# Antibody Fv design against a DUF3887 domain-containing protein

An exposed tryptophan marks the site on this target, a DUF3887 domain-containing protein from Gammaproteobacteria. All structures and binding outcomes here come from computed models of the complex, not from measurement.

Target: MNGNNDHRADYFGCYGQTTEDALGQLLWVVEQALMAHESGDYQALRAVITDSLAGKITPAGFQRAHETLAPELGRQVSKRLLGALNRGGNPRLLFVARYEGAQDDILISVTFSNHTYPPLIDELWIE

Starting design: VH: QVQLQESGPGLVKPSQTLSLTCSFSGFSLSIDDIWLGWIRQPSGKGLEWLAYIFYGEVAVYNPSLKSRLTISKDTSKNQVSLKITSVTAADTAVYFCARVFYPYFDYWGQGTLVTVSS VL: DIQMTQSTSSLSASVGDRVTITCRASQRIGKYLAWYQQKPGKAVKLLIYYADSLDSGVPSRFSGSGSGTDYTLTISSLQQEDFATYFCQQNRQQPLTFGQGTKLEIK

Modelled complex:
Amino acid sequence: MNGNNDHRADYFGCYGQTTEDALGQLLWVVEQALMAHESGDYQALRAVITDSLAGKITPAGFQRAHETLAPELGRQVSKRLLGALNRGGNPRLLFVARYEGAQDDILISVTFSNHTYPPLIDELWIE
Amino acid sequence: QVQLQESGPGLVKPSQTLSLTCSFSGFSLSIDDIWLGWIRQPSGKGLEWLAYIFYGEVAVYNPSLKSRLTISKDTSKNQVSLKITSVTAADTAVYFCARVFYPYFDYWGQGTLVTVSS
Amino acid sequence: DIQMTQSTSSLSASVGDRVTITCRASQRIGKYLAWYQQKPGKAVKLLIYYADSLDSGVPSRFSGSGSGTDYTLTISSLQQEDFATYFCQQNRQQPLTFGQGTKLEIK
């Protein structure tokens, strides 16, 4: 939830002057991260995540997750933004996505650090 | 089958507002999280990205043109529109609408020529 | 802004030739690069995304490479229908920017 007015919610931090501007920057980073994930490209993922998250998602761990999930999910067909949440003072974006190989809707959750520029992802869940 | 079709005025006089419409089919902005964007190709030049609109609600503009651009949607008509104010001869171009997929433009319209001439 | 440069504006080749079209970014963009084909009277077509991945339905004679600032589109055996103008585009950062295009003419 990005709030009910033109004011940017505080948890967007340094990203843009309005909620719309902030989302424009953050959504771009989401697309880059999802492309890296779908392609199995750790180096590309590393470029858009915080050092903290990189400590949790190692190259080997990323490779194992990709090898497990990619054959079952296939290519992303569509994605819809459900909203934005305040998560400990950081913006968390939620999406419902559909993939070629999955019958169920997939939740994508992306939390950004609100104090890095350019924006970096601090949590990424695909479930 | 995804299809996009641009329509525009053909000829616009300097200082006026150029209005363009992209009609689309084969997907829905109200259901799918799809970005639609506008790109132009001035005569003798390459392609220039103008704007896109995400899910019909978030507009992102090329900063060099932001003060003159407005992108909007009409989901009941499956249309996305672009307005460019205060046009000059430099705005003469073929204008394309395109669908964005993983910030790449995966489907394009055929383009519509707009000439700015007094 | 990231400038994309295609140093060759026009290129001639014969059917069956191997053709390479190049593109250079003014700064590192990793694999955030796409290639498009523009034919007269037809909609622009995405060929390659993420520097080296073929879009659905694109013939396997097309391939892309590069991961820093220098990128290539290769057509391994040129066909008659490949007469077109080819554009690269970076999507590492906004604003999205395109190369000036390389027109491929078939002898």

HC and LC mark the binder's heavy and light chains, numbered sequentially along each; unprefixed residues are the target's. Initially, HC Y52, HC P103 and the third LC loop surround the tryptophan, W28, while HC D33 and HC Y55 meet R80 on a strand.

(1) HC D33L with LC K31Y/L96Y gives much lower predicted affinity than the start. Leucine removes an acidic group beside R80, and tyrosines replace a leucine against W28 and a lysine grazing D41. Lost charge pairing or crowding could be responsible, but the variant cannot be placed reliably on the target.

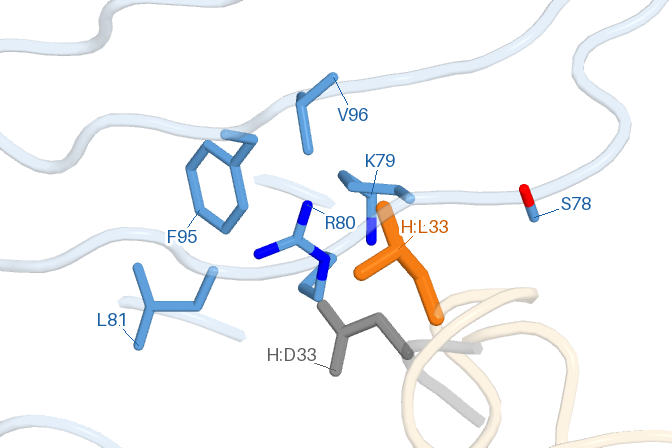
HC D33L overlaid on the earlier pose near K79, R80 and L81, with the old side chain gray, the new one orange and target residues blue. These views use one predicted model apiece and draw its polar contacts as dashes; only those that persist from model to model count as bonds in the text.

(2) With LC Y32K/D55F, predicted affinity is far lower than for the start. LC Y32 in CDR-L1 loses the ring that rests on Q32, and LC D55 loses its negative charge near R75. Either might matter, though the new contacts are uncertain.

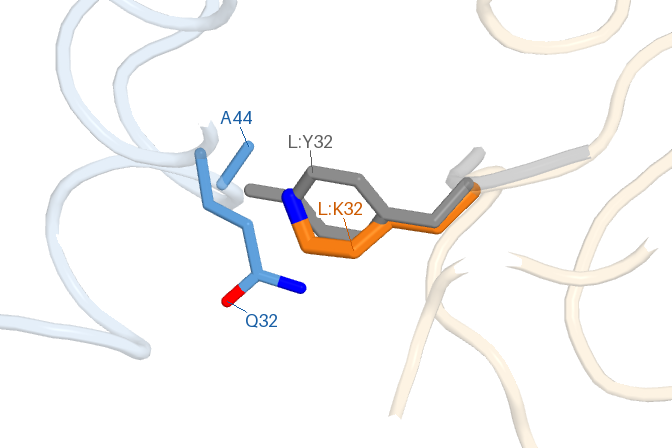
LC Y32K overlaid on the earlier pose near Q32 and A44.

(3) LC N91S/R92K/Q93F has much higher predicted affinity and becomes the best design so far. In CDR-L3, the backbone hydrogen bond to W28 moves from LC position 91 to 92, and both keep theirs to Q32. LC S91 gives up the asparagine's packing on W28, while LC F93 only brushes W28 and Q32. The loop may sit better against the helix, but no single substitution can be credited.

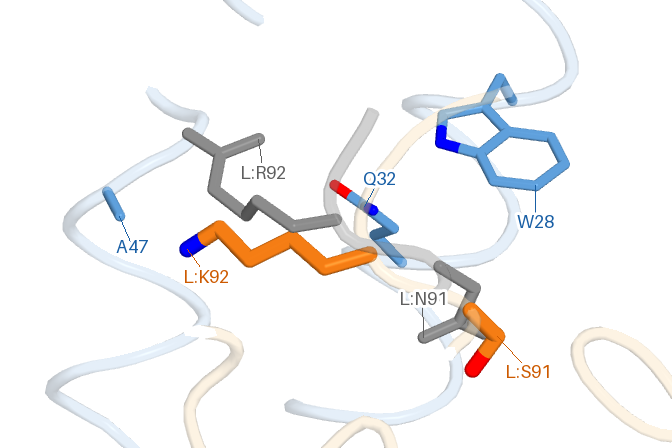
LC N91S/R92K with W28, Q32 and A47.

(4) For HC D32Y/Y52M with LC D55L, predicted affinity is much lower than for variant 3. In that design, HC Y52 lies against W28, LC D55 forms a salt bridge with R75, and HC D32 grazes R80. No dependable pose emerges, plausibly because an aromatic contact and a charge pair go together.

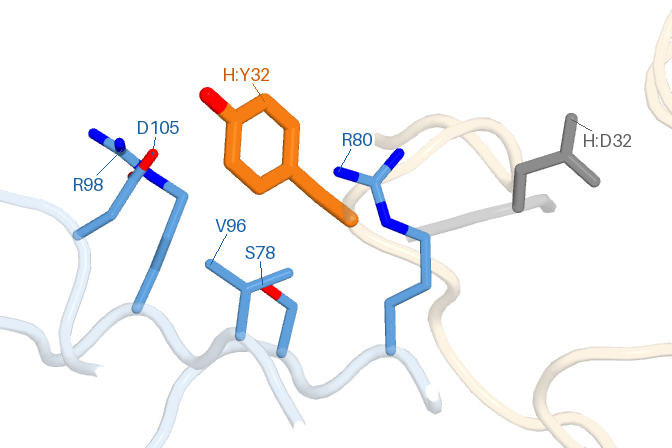
HC D32Y overlaid on the earlier pose near S78, R80 and R98.

(5) HC S30L/G56S makes predicted affinity far lower. Neither original residue, in CDR-H1 and CDR-H2 respectively, touches the target consistently, and the variant's placement is uncertain, so contacts do not explain this. Glycine may permit a loop shape that serine disfavors.

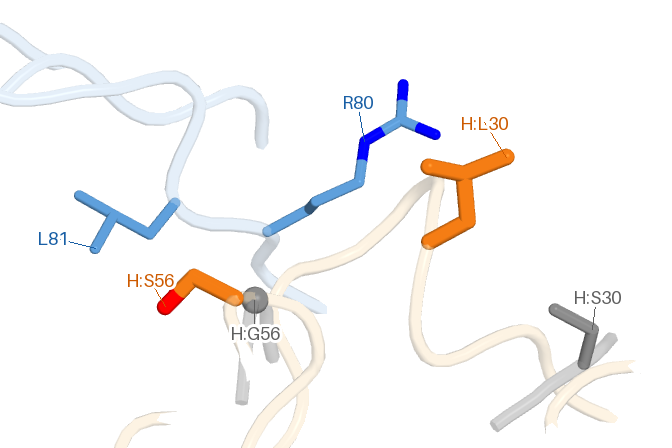
HC S30L/G56S overlaid on the earlier pose near R80 and L81.

(6) HC D32T with LC Q94P also yields much lower predicted affinity. The contacts change too little to say why: threonine skims K79 as well as R80, and proline leans on W28 as glutamine does. Losing charge near R80 or stiffening CDR-L3 are possible causes.

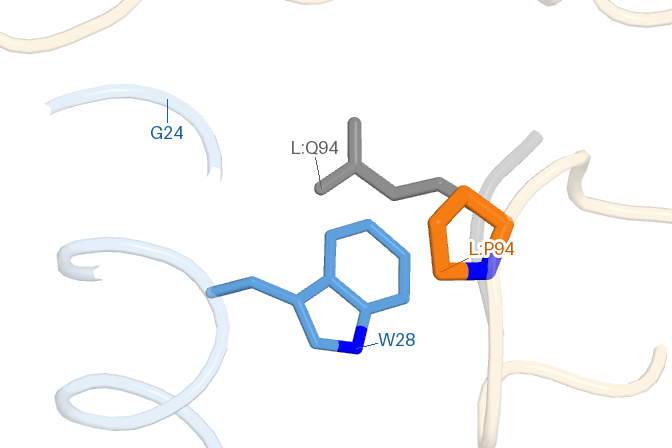
LC Q94P with G24 and W28.

(7) With HC S30L/Y102S and LC D55Q, predicted affinity is far lower. Serine removes the CDR-H3 ring that covers W28, E31 and Q32 in variant 3, and neutral glutamine cannot keep the salt bridge to R75. HC S30 has no regular contact to lose. The model does not settle on a trustworthy pose.

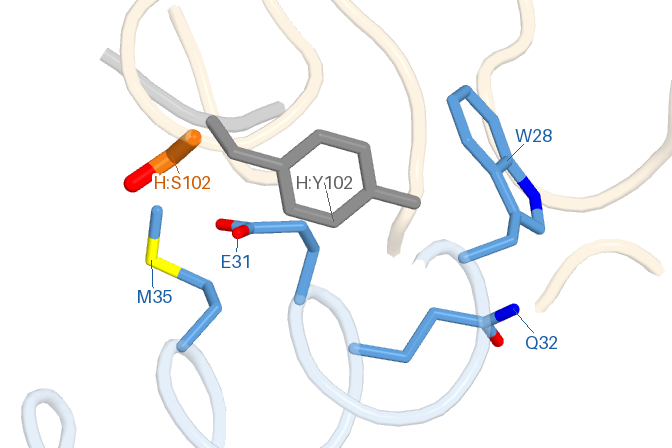
HC Y102S with W28, E31, Q32 and M35.

(8) HC L29E/D32T comes out much lower in predicted affinity. In CDR-H1, HC L29 makes no lasting target contact and HC D32 only just reaches R80; the new contacts are unresolved. If the leucine supports the loop from within, a charge there could disturb its shape.

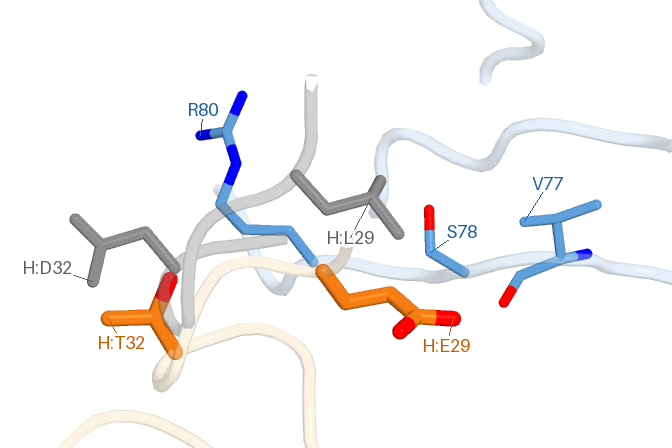
HC L29E/D32T with V77, S78 and R80.

(9) For HC V58H/F101Q/Y102I, predicted affinity is again far lower. A more polar histidine replaces the valine against L23 and L27. CDR-H3 also loses two rings, one on R75 and Q76, the other on W28, E31 and Q32. Poorer packing is a reasonable guess, with no reliable pose to confirm it.

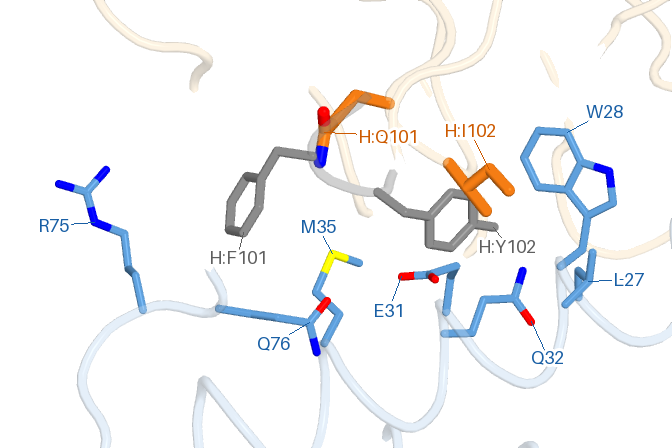
HC F101Q/Y102I with W28, E31, Q32, R75 and Q76.

(10) HC Y55T/F101Y/Y102R leads to much lower predicted affinity. HC R102 forms salt bridges with E31 and E38 and lies against M35 and Q76, but HC T55 loses R80 and HC Y101 keeps only a faint touch on Q76. The pose shifts: HC W35 moves from E31 to L27, HC V58 leaves L27, and LC S91 gains a backbone hydrogen bond to W28. The new charge pairs apparently do not offset the lost packing.

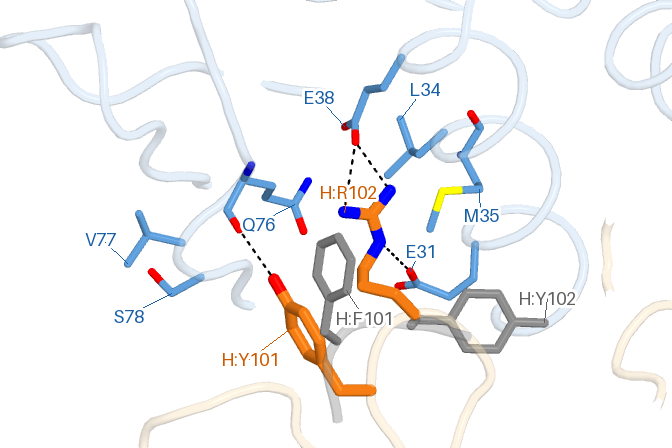
HC F101Y/Y102R with E31, M35, E38 and Q76.

(11) With HC Y52V/F101H and LC S56A, predicted affinity is far lower. HC V52 falls short of W28, HC H101 only grazes Q76, and the backbone bond from HC A59 to E20 disappears. LC position 56 stays at the edge of R75. HC F54 picks up W28 and LC Y49 picks up R75, seemingly without replacing what the original rings provide.

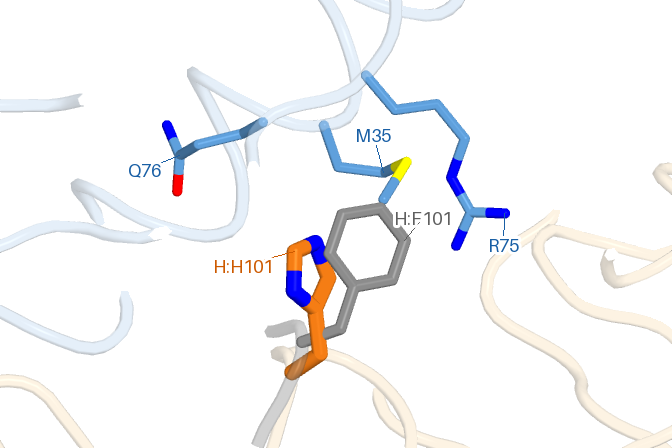
HC F101H with M35, R75 and Q76.

(12) HC D32Q/D106S has much lower predicted affinity. Both substitutions remove an acid near a target arginine: HC D106 in CDR-H3 pairs with R75, and HC D32 borders R80. The variant's position is unclear, but a poorer charge match is plausible.

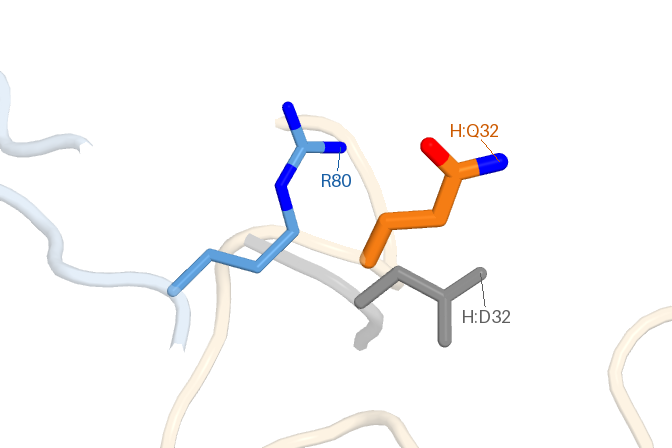
HC D32Q overlaid on the earlier pose near R80.

(13) For HC Y102S with LC Q94P, predicted affinity is lower. Serine touches and hydrogen-bonds to E31 but lacks the tyrosine's reach to W28 and Q32. Proline stays on W28, and HC Y55 gains contact with F95. The drop is smaller than in variants 6 and 7, which each share one substitution, suggesting that their other changes carry a cost.

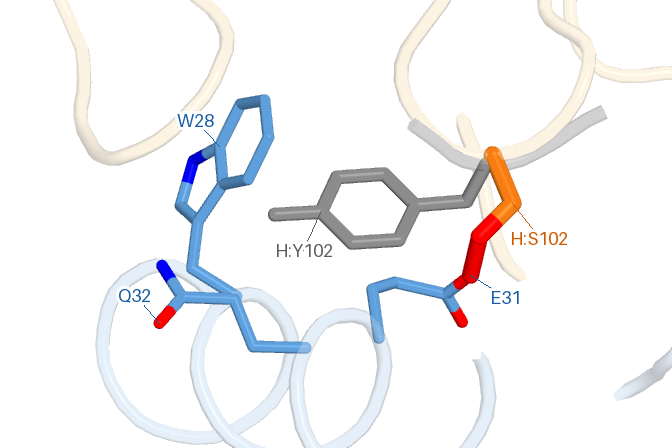
HC Y102S with W28, E31 and Q32.

(14) HC A59R/R99G with LC S91E gives far lower predicted affinity. Glycine removes a positive charge close to R75, which might seem helpful. However, HC A59 and LC S91 bond through the backbone to E20 and Q32, and long charged replacements could upset that fit. No credible pose is available to check.

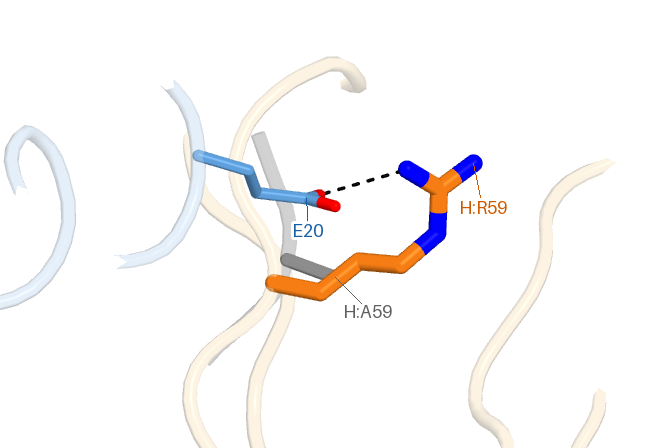
HC A59R with E20.

(15) With HC W35Y/P103L, predicted affinity is much higher, and this replaces variant 3 as the best design so far. In CDR-H3, a proline that hardly reaches M35 becomes a leucine nestled against W28 and E31. In CDR-H1, tryptophan on E31 gives way to a tyrosine lightly touching E31, K79 and F95. HC Y102 gains contact with L34 and a hydrogen bond to Q76. The smaller ring may make room for the leucine, though neither substitution is tested alone.

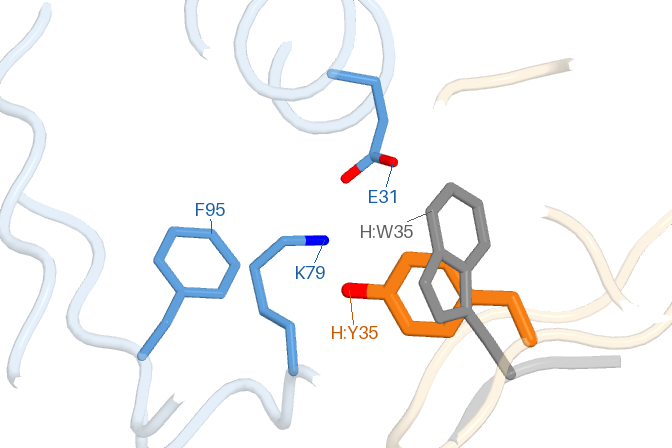
HC W35Y with E31, K79 and F95.

(16) HC A59Y/F101D/Y102N has much lower predicted affinity than variant 15. HC Y59 keeps the backbone bond to E20 and adds packing there, but HC D101 scarcely reaches R75, where phenylalanine rests. HC N102 retains only M35 from the tyrosine's broad footprint. The salt bridges from HC D33 to R80 and HC D106 to R75 also vanish. These losses appear to outweigh HC F54 reaching W28 and HC R99 moving clear of R75.

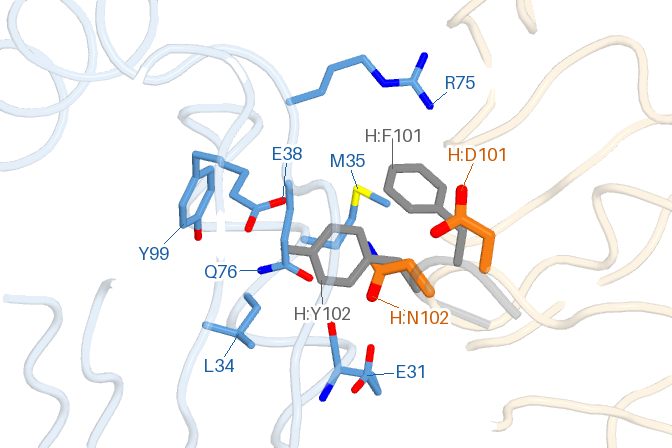
HC F101D/Y102N with E31, M35, E38, R75 and Q76.

The best design overall is variant 15, carrying HC W35Y/P103L and LC N91S/R92K/Q93F. Its interface is modelled with confidence, and its predicted affinity is much higher than the start's.

Final design: VH: QVQLQESGPGLVKPSQTLSLTCSFSGFSLSIDDIYLGWIRQPSGKGLEWLAYIFYGEVAVYNPSLKSRLTISKDTSKNQVSLKITSVTAADTAVYFCARVFYLYFDYWGQGTLVTVSS VL: DIQMTQSTSSLSASVGDRVTITCRASQRIGKYLAWYQQKPGKAVKLLIYYADSLDSGVPSRFSGSGSGTDYTLTISSLQQEDFATYFCQQSKFQPLTFGQGTKLEIK

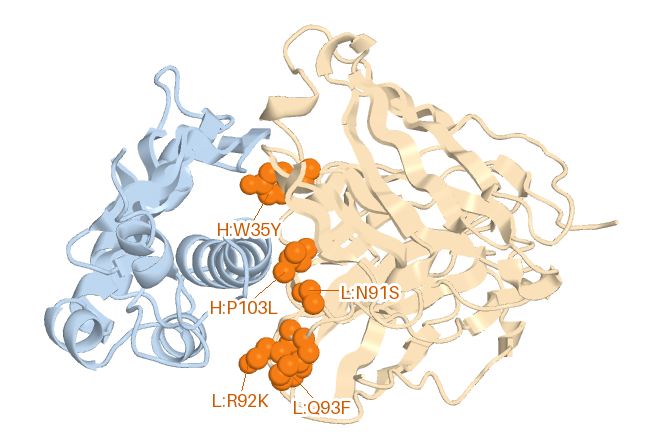
The final complex, with the target pale blue, the binder pale orange and side chains that differ from the start as orange spheres.

On the helical face, the predictions favor enclosing W28 with aromatic and aliphatic surfaces from HC Y52, HC L103, LC Q94 and LC L96, and covering L23 and L27 with hydrophobic HC F54 and HC V58. Backbone hydrogen bonds tie LC S91 and LC K92 to Q32, LC K92 to W28, and HC A59 to E20. Tyrosine suits the mixed surface around M35, where HC Y102 both packs and bonds to E38 and Q76, and LC Y50 bonds to D41; LC Y32 covers Q32.

At the target's arginines, the predictions favor acids accompanied by a ring: HC D106, LC D55 and HC F101 for R75, and HC D33 and HC Y55 for R80. They argue against removing those acids, trading the rings for smaller or charged side chains, and assuming that loop residues with little contact are free to change. Since every variant combines substitutions, these preferences for individual positions remain inferences.